The target was a cyclophilin TM1367-like domain-containing protein from Thermofilum sp., possibly just one domain of it. The site spanned the end of a helix, neighboring strands and loops, and the N-terminal segment.

Target sequence: MVSDFSMMKKFSATSNYRLKIKTPLGSLTVVLKGSWAPRNVRLILEKTPFTARGFKSTPDIYQMIVGFDLPRETIYRNAKQGDFLALPTLKAYGIVLNDVHLRYPAVLMGRIESPIQEVKRIIAHGAKVMFEVEPNA

Starting nanobody (VHH): QVQLVESGGGLVQAGGSLRLSCAASGSISSFKIVGWYRQAPGKQRELVATIERNGDTMYADSVKGRFTISRDNAKNTVYLQMNSLKPEDTAVYYCRHRNTRRLILSDYWGQGTQVTVSS

A model of the two together, with the target as the first chain:
């Protein structure tokens, strides 16, 4: 017998979804934009839930390393604070903390919904984080 | 399609231990993440522990070092070993099994088992 919270739902890679990223210190929300990055949004919908390791290797992008390949699609380089990126070269997702011009190809997948100061407060170098897409757009 | 039944809850004194079980009616080897959540009266449901198919675990800071999640795929069962229990661990504990395949989300929750820790 399943509870009232149990569900089955079909996702669409071209729709928008809220992605929750849970850290040891809190959680943040990203709005994924399927029309911006249908290949990468499809992959994240298929893989979620999963864990990643977050790193503050640069001051501009919090990089969350995964164990699977990310597809390349429309290239994006002029990253703006609050952008959520796929970083195929690094096998990572990224949250852009400061505006930066990237020397490597990235894919713009969406934007943070959480305030940037809250995001900065709850991310940590070396932290294990969990990605989970909310079932409703 | 998949039914989840929690067991092992009850009343225990502070400092004691309980072992929760979550038996699934079907194979759990296909689920990417399984886990335990809890909800105390008047509070939102919160993550306690998760275990991935590959065995990687994640714990809430409030339970780290005291709780251990494990899975037995042959028995289609997920366990939560709870040691050094505190009154603040009092809650209804829910097991959760989640997977997405071919863009179909399957997200199953049990009905819950009460854990009460007396001081």
């Amino acid at each position: 017998m399943v509870s009232d919270f149990s569900m089955m739902k079909k996702f669409s890679a071209t729709s928008n979804y809220r992605l929750k990223i849970k850290t040891p210190l809190g959680s943040l929300t990203v709005v994924l934009k399927g029309s911006w990055a249908p290949r990468n949004v499809r992959l994240i919908l298929e893989k979620t839930p999963f864990t990643a390791r977050g790193f503050k290797s640069t001051p501009d992008i919090y990089q969350m390393i995964v164990g699977f390949d990310l597809p390349r699609e429309t290239i994006y380089r002029n990253a703006k604070q609050g952008d959520f990126l796929a970083l195929p070269t690094l096998k990572a997702y990224g949250i852009v903390l400061n505006d930066v011009h990237l020397r490597y190809p990235a894919v713009l997948m969406g934007r943070i919904e959480s305030p940037i100061q809250e995001v900065k407060r709850i991310i940590a170098h070396g932290a294990k984080v969990m990605f989970e897409v909310e079932p409703n757009a | 399609q998949v039914q989840l039944v929690e067991s092992g809850g009850g009343l225990v004194q502070a400092g004691g231990s309980l072992r929760l079980s979550c038996a699934a009616s079907g194979s759990i080897s296909s689920f990417k993440i399984v886990g335990w959540y809890r909800q105390a009266p008047g509070k939102q449901r919160e993550l306690v522990a998760t275990i991935e198919r590959n065995g990687d675990t994640m714990y809430a800071d409030s339970v780290k070092g005291r709780f251990t999640i494990s899975r037995d795929n042959a028995k289609n069962t997920v366990y939560l070993q709870m040691n050094s229990l505190k009154p603040e661990d009092t809650a209804v504990y829910y097991c959760r099994h989640r997977n997405t395949r071919r863009l179909i989300l399957s997200d199953y929750w049990g009905q819950g088992t009460q854990v009460t820790v007396s001081s």

All structures and outcomes here came from computational prediction, and none was confirmed by experiment. Numbering is sequential along each chain, with no antibody scheme applied. Each variant was compared with the parent sequence, meaning the best binder up to that point, and mutated residues always belong to the binder.

The predicted effect of lysine in place of Ile104 and tryptophan in place of Asp107, both in CDR3, was strongly detrimental to binding. Ile104 had only grazed target Met8, Lys9 and Lys10, while Asp107 had paired backbones with target Met7 and sat near the like-charged Glu132. The variant could not be placed reliably, and neither mutation could be blamed alone.

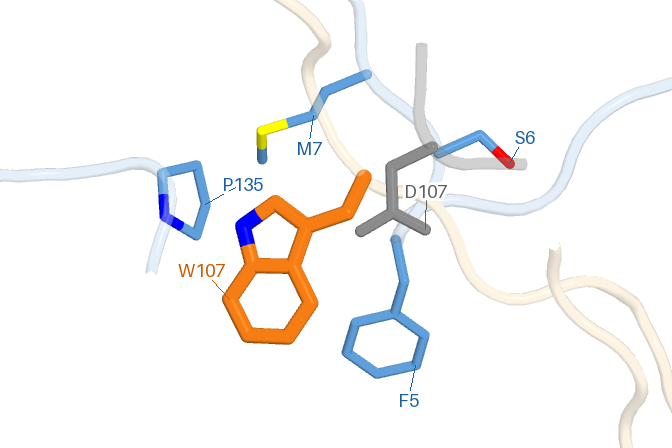
Tryptophan (orange) in place of Asp107 (gray), overlaid on the parent pose, with target Phe5, Ser6, Met7 and Pro135 (blue). Here and below, any dashes link polar atoms that lie close in one sampled model; the text goes by what most predictions agree on, which may be fewer bonds.

With aspartate in place of Thr100 in CDR3, the design was predicted to rank far below the parent sequence. Threonine had rested against target Phe11 and Glu46 and hydrogen-bonded to the Thr48 backbone. No dependable pose emerged, but a carboxylate would plausibly be repelled by Glu46 and nearby backbone carbonyls.

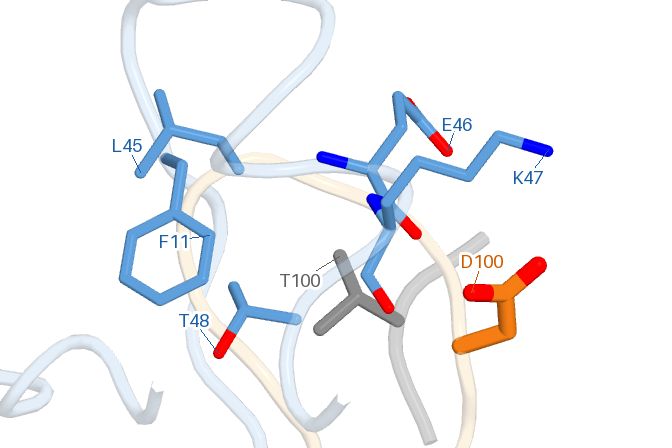
Aspartate in place of Thr100, overlaid on the parent pose, with target Phe11, Glu46 and Thr48.

With arginine in place of Lys32 (CDR1) and phenylalanine in place of Leu105 (CDR3), modelled engagement faded. Lysine had hydrogen-bonded to the target's Glu46 backbone, and leucine had nestled among target Met7, Phe11 and Pro135. A rigid ring may have fitted poorly there, although the pose was uncertain and the mutations were not separated.

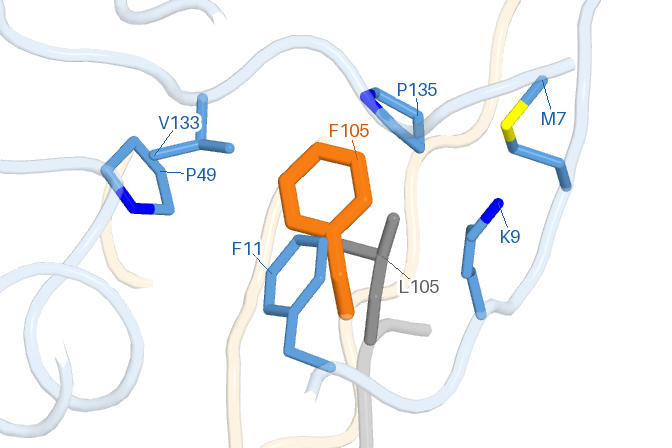
Phenylalanine in place of Leu105, with target Met7, Phe11 and Pro135.

Introducing glutamine in place of Leu103 lowered predicted affinity. This CDR3 leucine had lain against target Phe11 and the helix residues Arg42, Leu45 and Glu46, while pairing backbones with Phe11. The new geometry was unresolved, but a polar amide probably suited that patch of hydrocarbon less well.

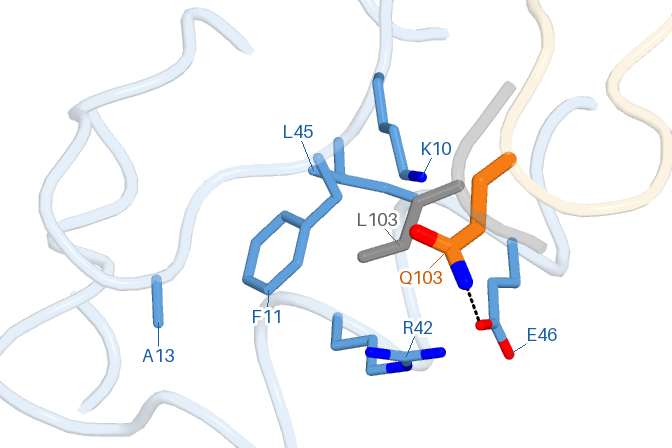
Glutamine in place of Leu103, with target Phe11, Arg42, Leu45 and Glu46.

With valine in place of Glu52 (CDR2) and phenylalanine in place of Leu105, predicted binding weakened. Valine could not supply the glutamate's hydrogen bond to target Thr51. Phenylalanine had now appeared in two losing pairs, which made it a suspect, but neither pair isolated it or gave a trustworthy pose.

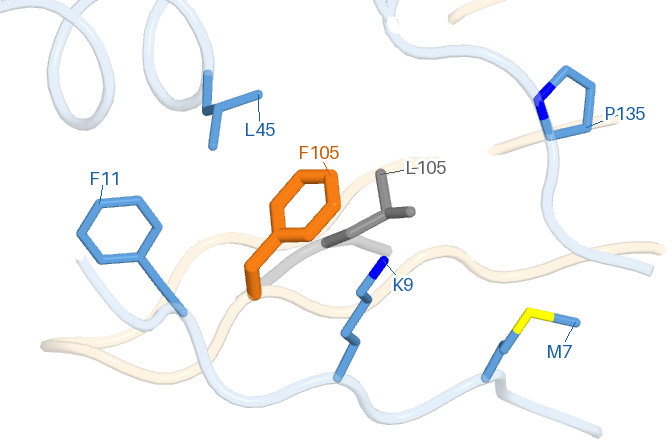
Phenylalanine in place of Leu105, with target Met7, Phe11, Leu45 and Pro135.

The variant with threonine in place of Arg102 in CDR3 was predicted to bind far less strongly than the parent sequence. Arginine had hydrogen-bonded to target Glu46 through its own backbone, which threonine could also do in principle. With no reliable pose, the contacts did not explain the loss.

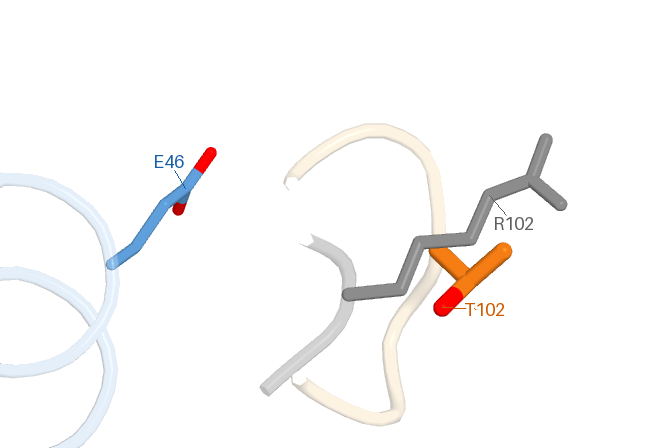
Threonine in place of Arg102, with target Glu46.

The computed effect of methionine in place of Arg98 in CDR3 was strongly favorable. Arginine had touched target Pro49, formed a salt bridge with Glu132 and hydrogen-bonded to the Val133 backbone. Methionine gave up those polar bonds and lay against Pro49, Met130 and Glu132. A neutral, flexible chain may have suited this partly nonpolar surface better, especially as binder Arg96 already offered Glu132 a countercharge.

Elsewhere, binder Met58 shifted from target Met130 to Pro24 and Lys128, and binder Lys32 gained a hydrogen bond to the target's Thr48 backbone, while some contacts with the target's N-terminal segment lapsed. This variant became the parent sequence.

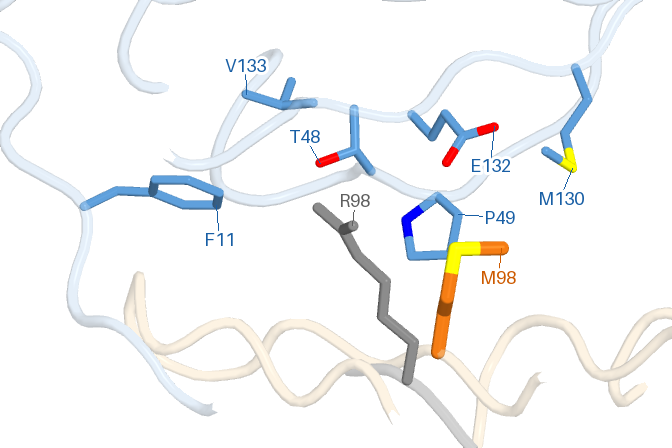
Methionine in place of Arg98, with target Pro49, Met130, Glu132 and Val133.

With glutamine in place of Thr100, the design ranked below the new parent sequence in predicted binding. Contact with target Glu46 survived, but the hydrogen bond moved from the backbone of Thr48 to that of Leu45. Binder Arg45 and Ile104 also lost touch with target Phe5 and Lys10, respectively. Threonine's shorter reach seemed the better match.

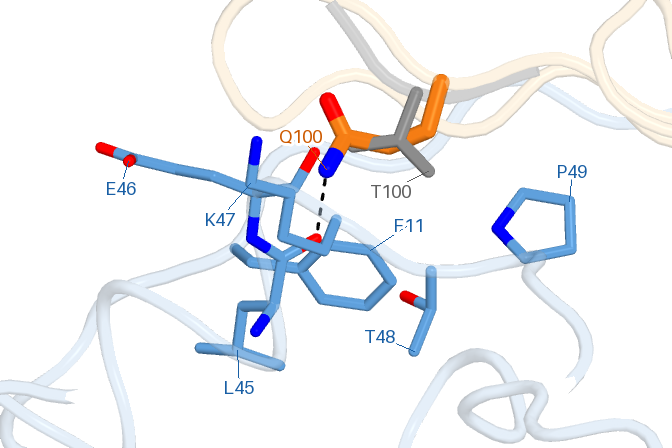
Glutamine in place of Thr100, with target Leu45, Glu46 and Thr48.

Modelled engagement faded sharply with valine in place of Leu103. The variant could not be positioned with confidence, but the shorter, beta-branched valine probably failed to bridge target Phe11 and the helix as leucine had. Being hydrophobic was apparently not enough.

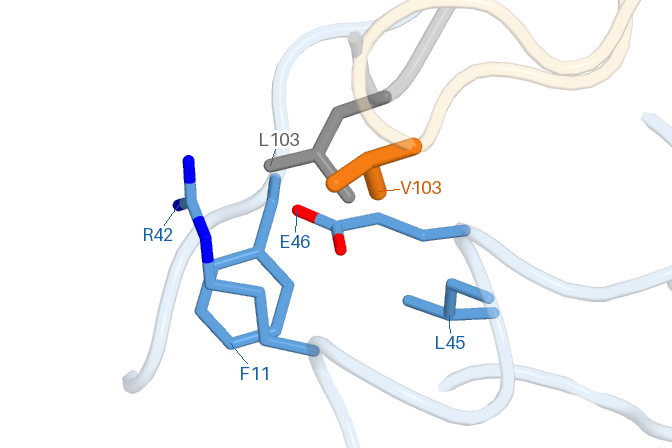
Valine in place of Leu103, with target Phe11, Arg42, Leu45 and Glu46.

Introducing tryptophan in place of Tyr59 (CDR2) and valine in place of Leu105 lowered expected affinity. Either ring at 59 merely brushed target Pro24. Valine kept the backbone pairing with target Lys9 and the contact with Phe11 but no longer reached Pro135, while binder Met58 traded target Pro24 for Met130. The shorter chain was a plausible cause, though not an isolated one.

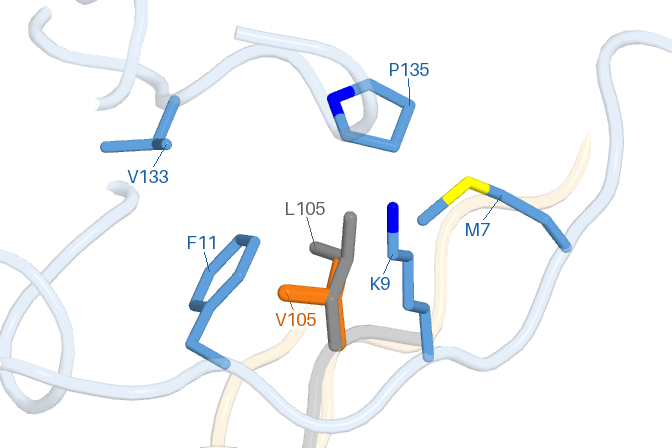
Valine in place of Leu105, with target Lys9, Phe11 and Pro135.

With histidine in place of Leu103, predicted binding weakened greatly. No clear pose showed how the flat, polar ring would meet target Phe11 and Leu45. Together with glutamine and valine, it suggested that this spot depended on both leucine's shape and its nonpolar character.

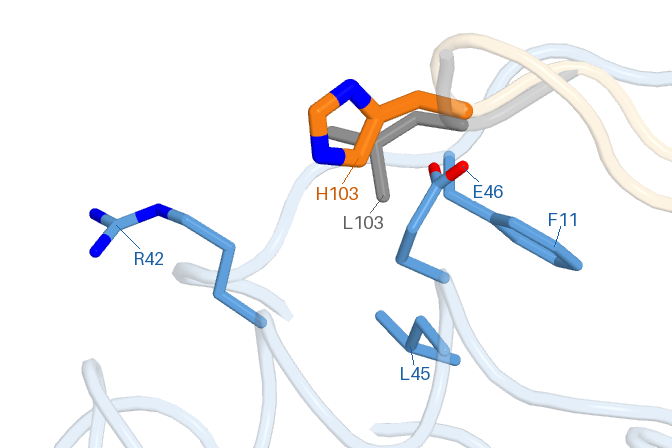
Histidine in place of Leu103, with target Phe11, Arg42, Leu45 and Glu46.

In the predictions, the variant with phenylalanine in place of Ile104 seemed to bind far less strongly than the parent sequence. Isoleucine had leaned on target Lys10, whereas the ring spread across Met8, Lys9 and Lys10. That broader contact did not account for the decline.

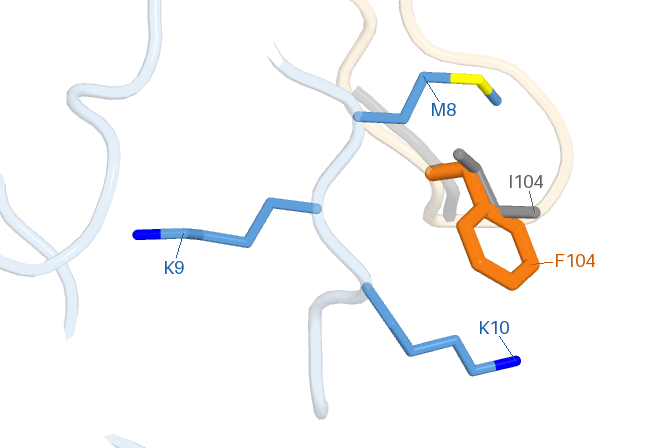
Phenylalanine in place of Ile104, with target Met8, Lys9 and Lys10.

The predicted effect of tyrosine in place of Ile104 was detrimental, though less so than that of phenylalanine. It covered the same stretch of target, again without benefit. Perhaps beta-branched isoleucine helped hold the loop extended, since its neighbors on both sides paired with the target's backbone.

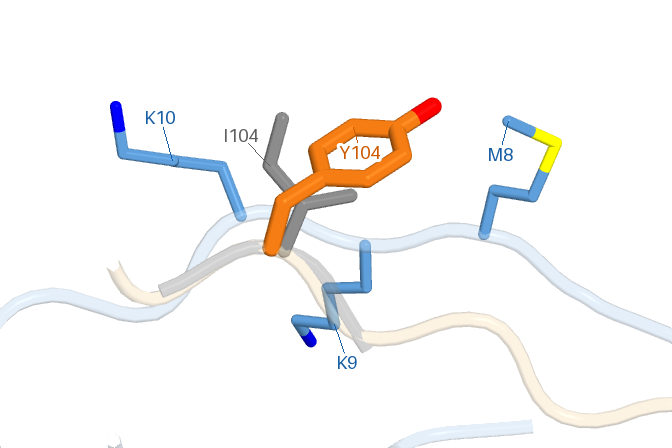
Tyrosine in place of Ile104, with target Met8, Lys9 and Lys10.

With valine in place of Ile33 in CDR1, the binder was expected to rank below the parent sequence. Isoleucine had covered target Pro49, Phe50 and Met130. Valine, one carbon smaller, lost Phe50, and a new contact between binder Thr50 and target Met130 apparently did not compensate.

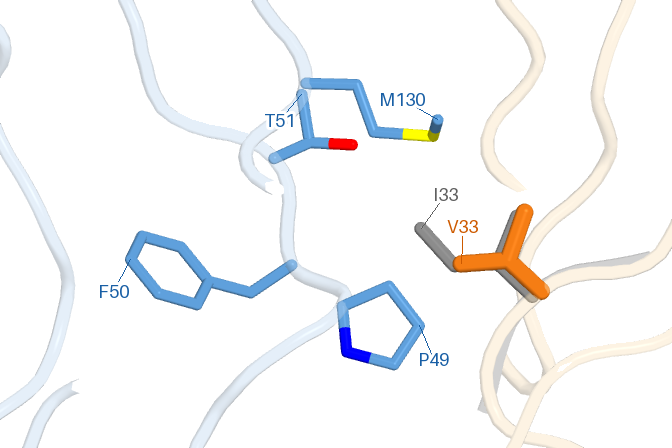
Valine in place of Ile33, with target Pro49, Phe50 and Met130.

With threonine in place of Ile33, computed engagement fell away steeply. The pose was uncertain, but threonine is about the size of valine, so the added penalty probably came from bringing a hydroxyl to that hydrophobic patch.

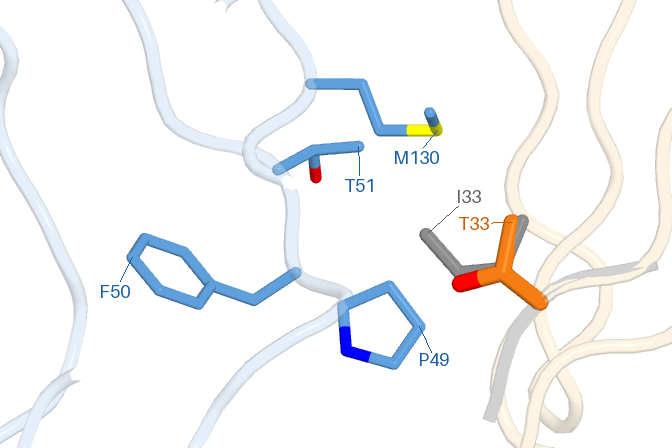
Threonine in place of Ile33, overlaid on the parent pose, with target Pro49, Phe50 and Met130.

Introducing tyrosine in place of Met58 in CDR2 greatly lowered predicted affinity. Methionine had fitted among target Thr23, Pro24, Lys128 and Val129. Tyrosine added a hydrogen bond to the Thr23 backbone but lost Val129. Binder Tyr37 also gained a hydrogen bond to target Lys22, while binder Met98 parted from target Glu132. The flexible chain's fit may have mattered more than the new bonds.

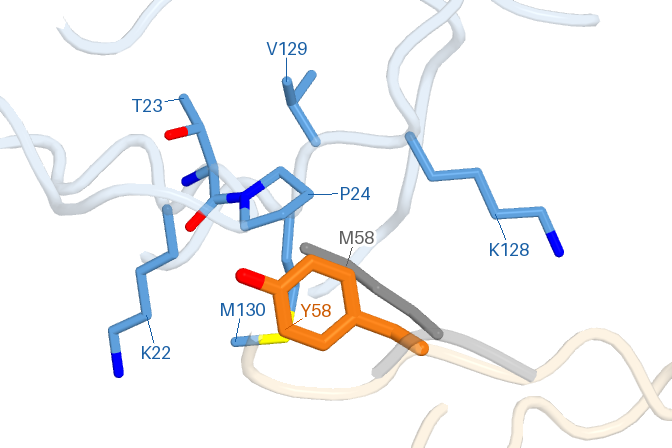
Tyrosine in place of Met58, with target Thr23, Pro24, Lys128 and Val129.

With methionine in place of Ile33 and glutamine in place of Met98, predicted binding improved. Met33 retained the contacts with target Pro49, Phe50 and Met130. Gln98 stayed against Pro49, left Met130 and hydrogen-bonded to Glu132, plausibly giving that carboxylate a partner without restoring a charge. Binder Met58 picked up target Met130, and binder Lys32 lost a hydrogen bond to the target's Lys47 backbone. Neither mutation could be credited alone, and both were kept.

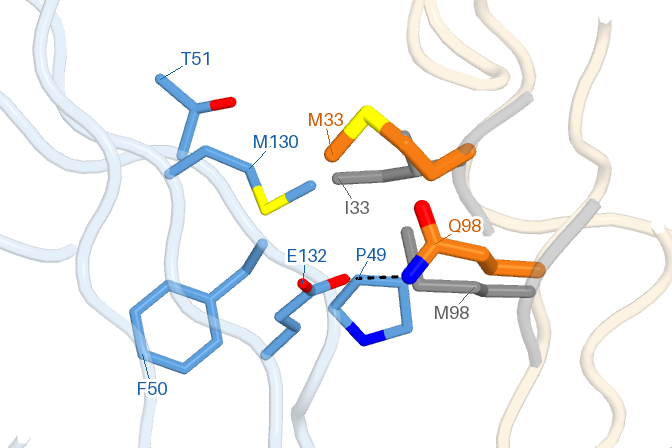
Methionine in place of Ile33 and glutamine in place of Met98, with target Pro49, Phe50, Met130 and Glu132.

That variant was the best overall, with methionine in place of the original Ile33 and glutamine in place of the original Arg98. It ranked far above the start in predicted binding, and its modelled interface was moderately confident.

Final sequence: QVQLVESGGGLVQAGGSLRLSCAASGSISSFKMVGWYRQAPGKQRELVATIERNGDTMYADSVKGRFTISRDNAKNTVYLQMNSLKPEDTAVYYCRHQNTRRLILSDYWGQGTQVTVSS

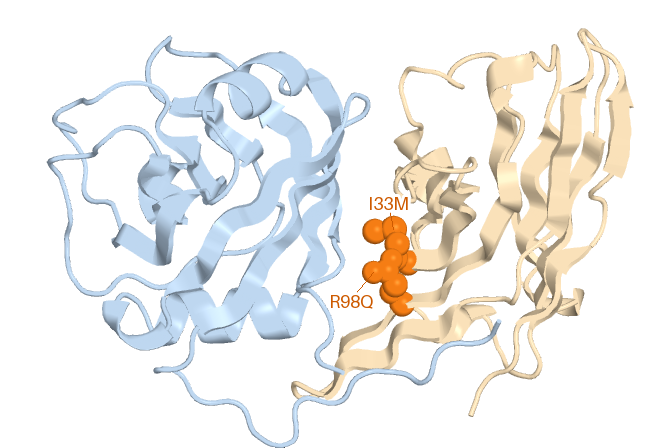
The final complex, with the target pale blue, the binder pale orange, and binder Met33 and Gln98 as orange spheres.

Overall, the predictions favored well-fitted, nonaromatic hydrophobic side chains on the binder: leucine at 103 against target Phe11 and the helix, isoleucine or methionine at 33 over target Pro49, Phe50 and Met130, and methionine at 58 between target Pro24 and Val129. Leucine at 105, beside target Pro135, also looked worth keeping, though it was only changed in pairs. Position 98 did best with a neutral, flexible chain near target Pro49 and Glu132, leaving the salt bridge to binder Arg96, and position 100 with a threonine bonded to the target's Thr48 backbone.

The predictions disfavored arginine at 98, aspartate or glutamine at 100, shorter or polar residues at 33 and 103, aromatic rings at 58 and 104, and threonine in place of Arg102. Extra contacts alone were a poor guide to a better design.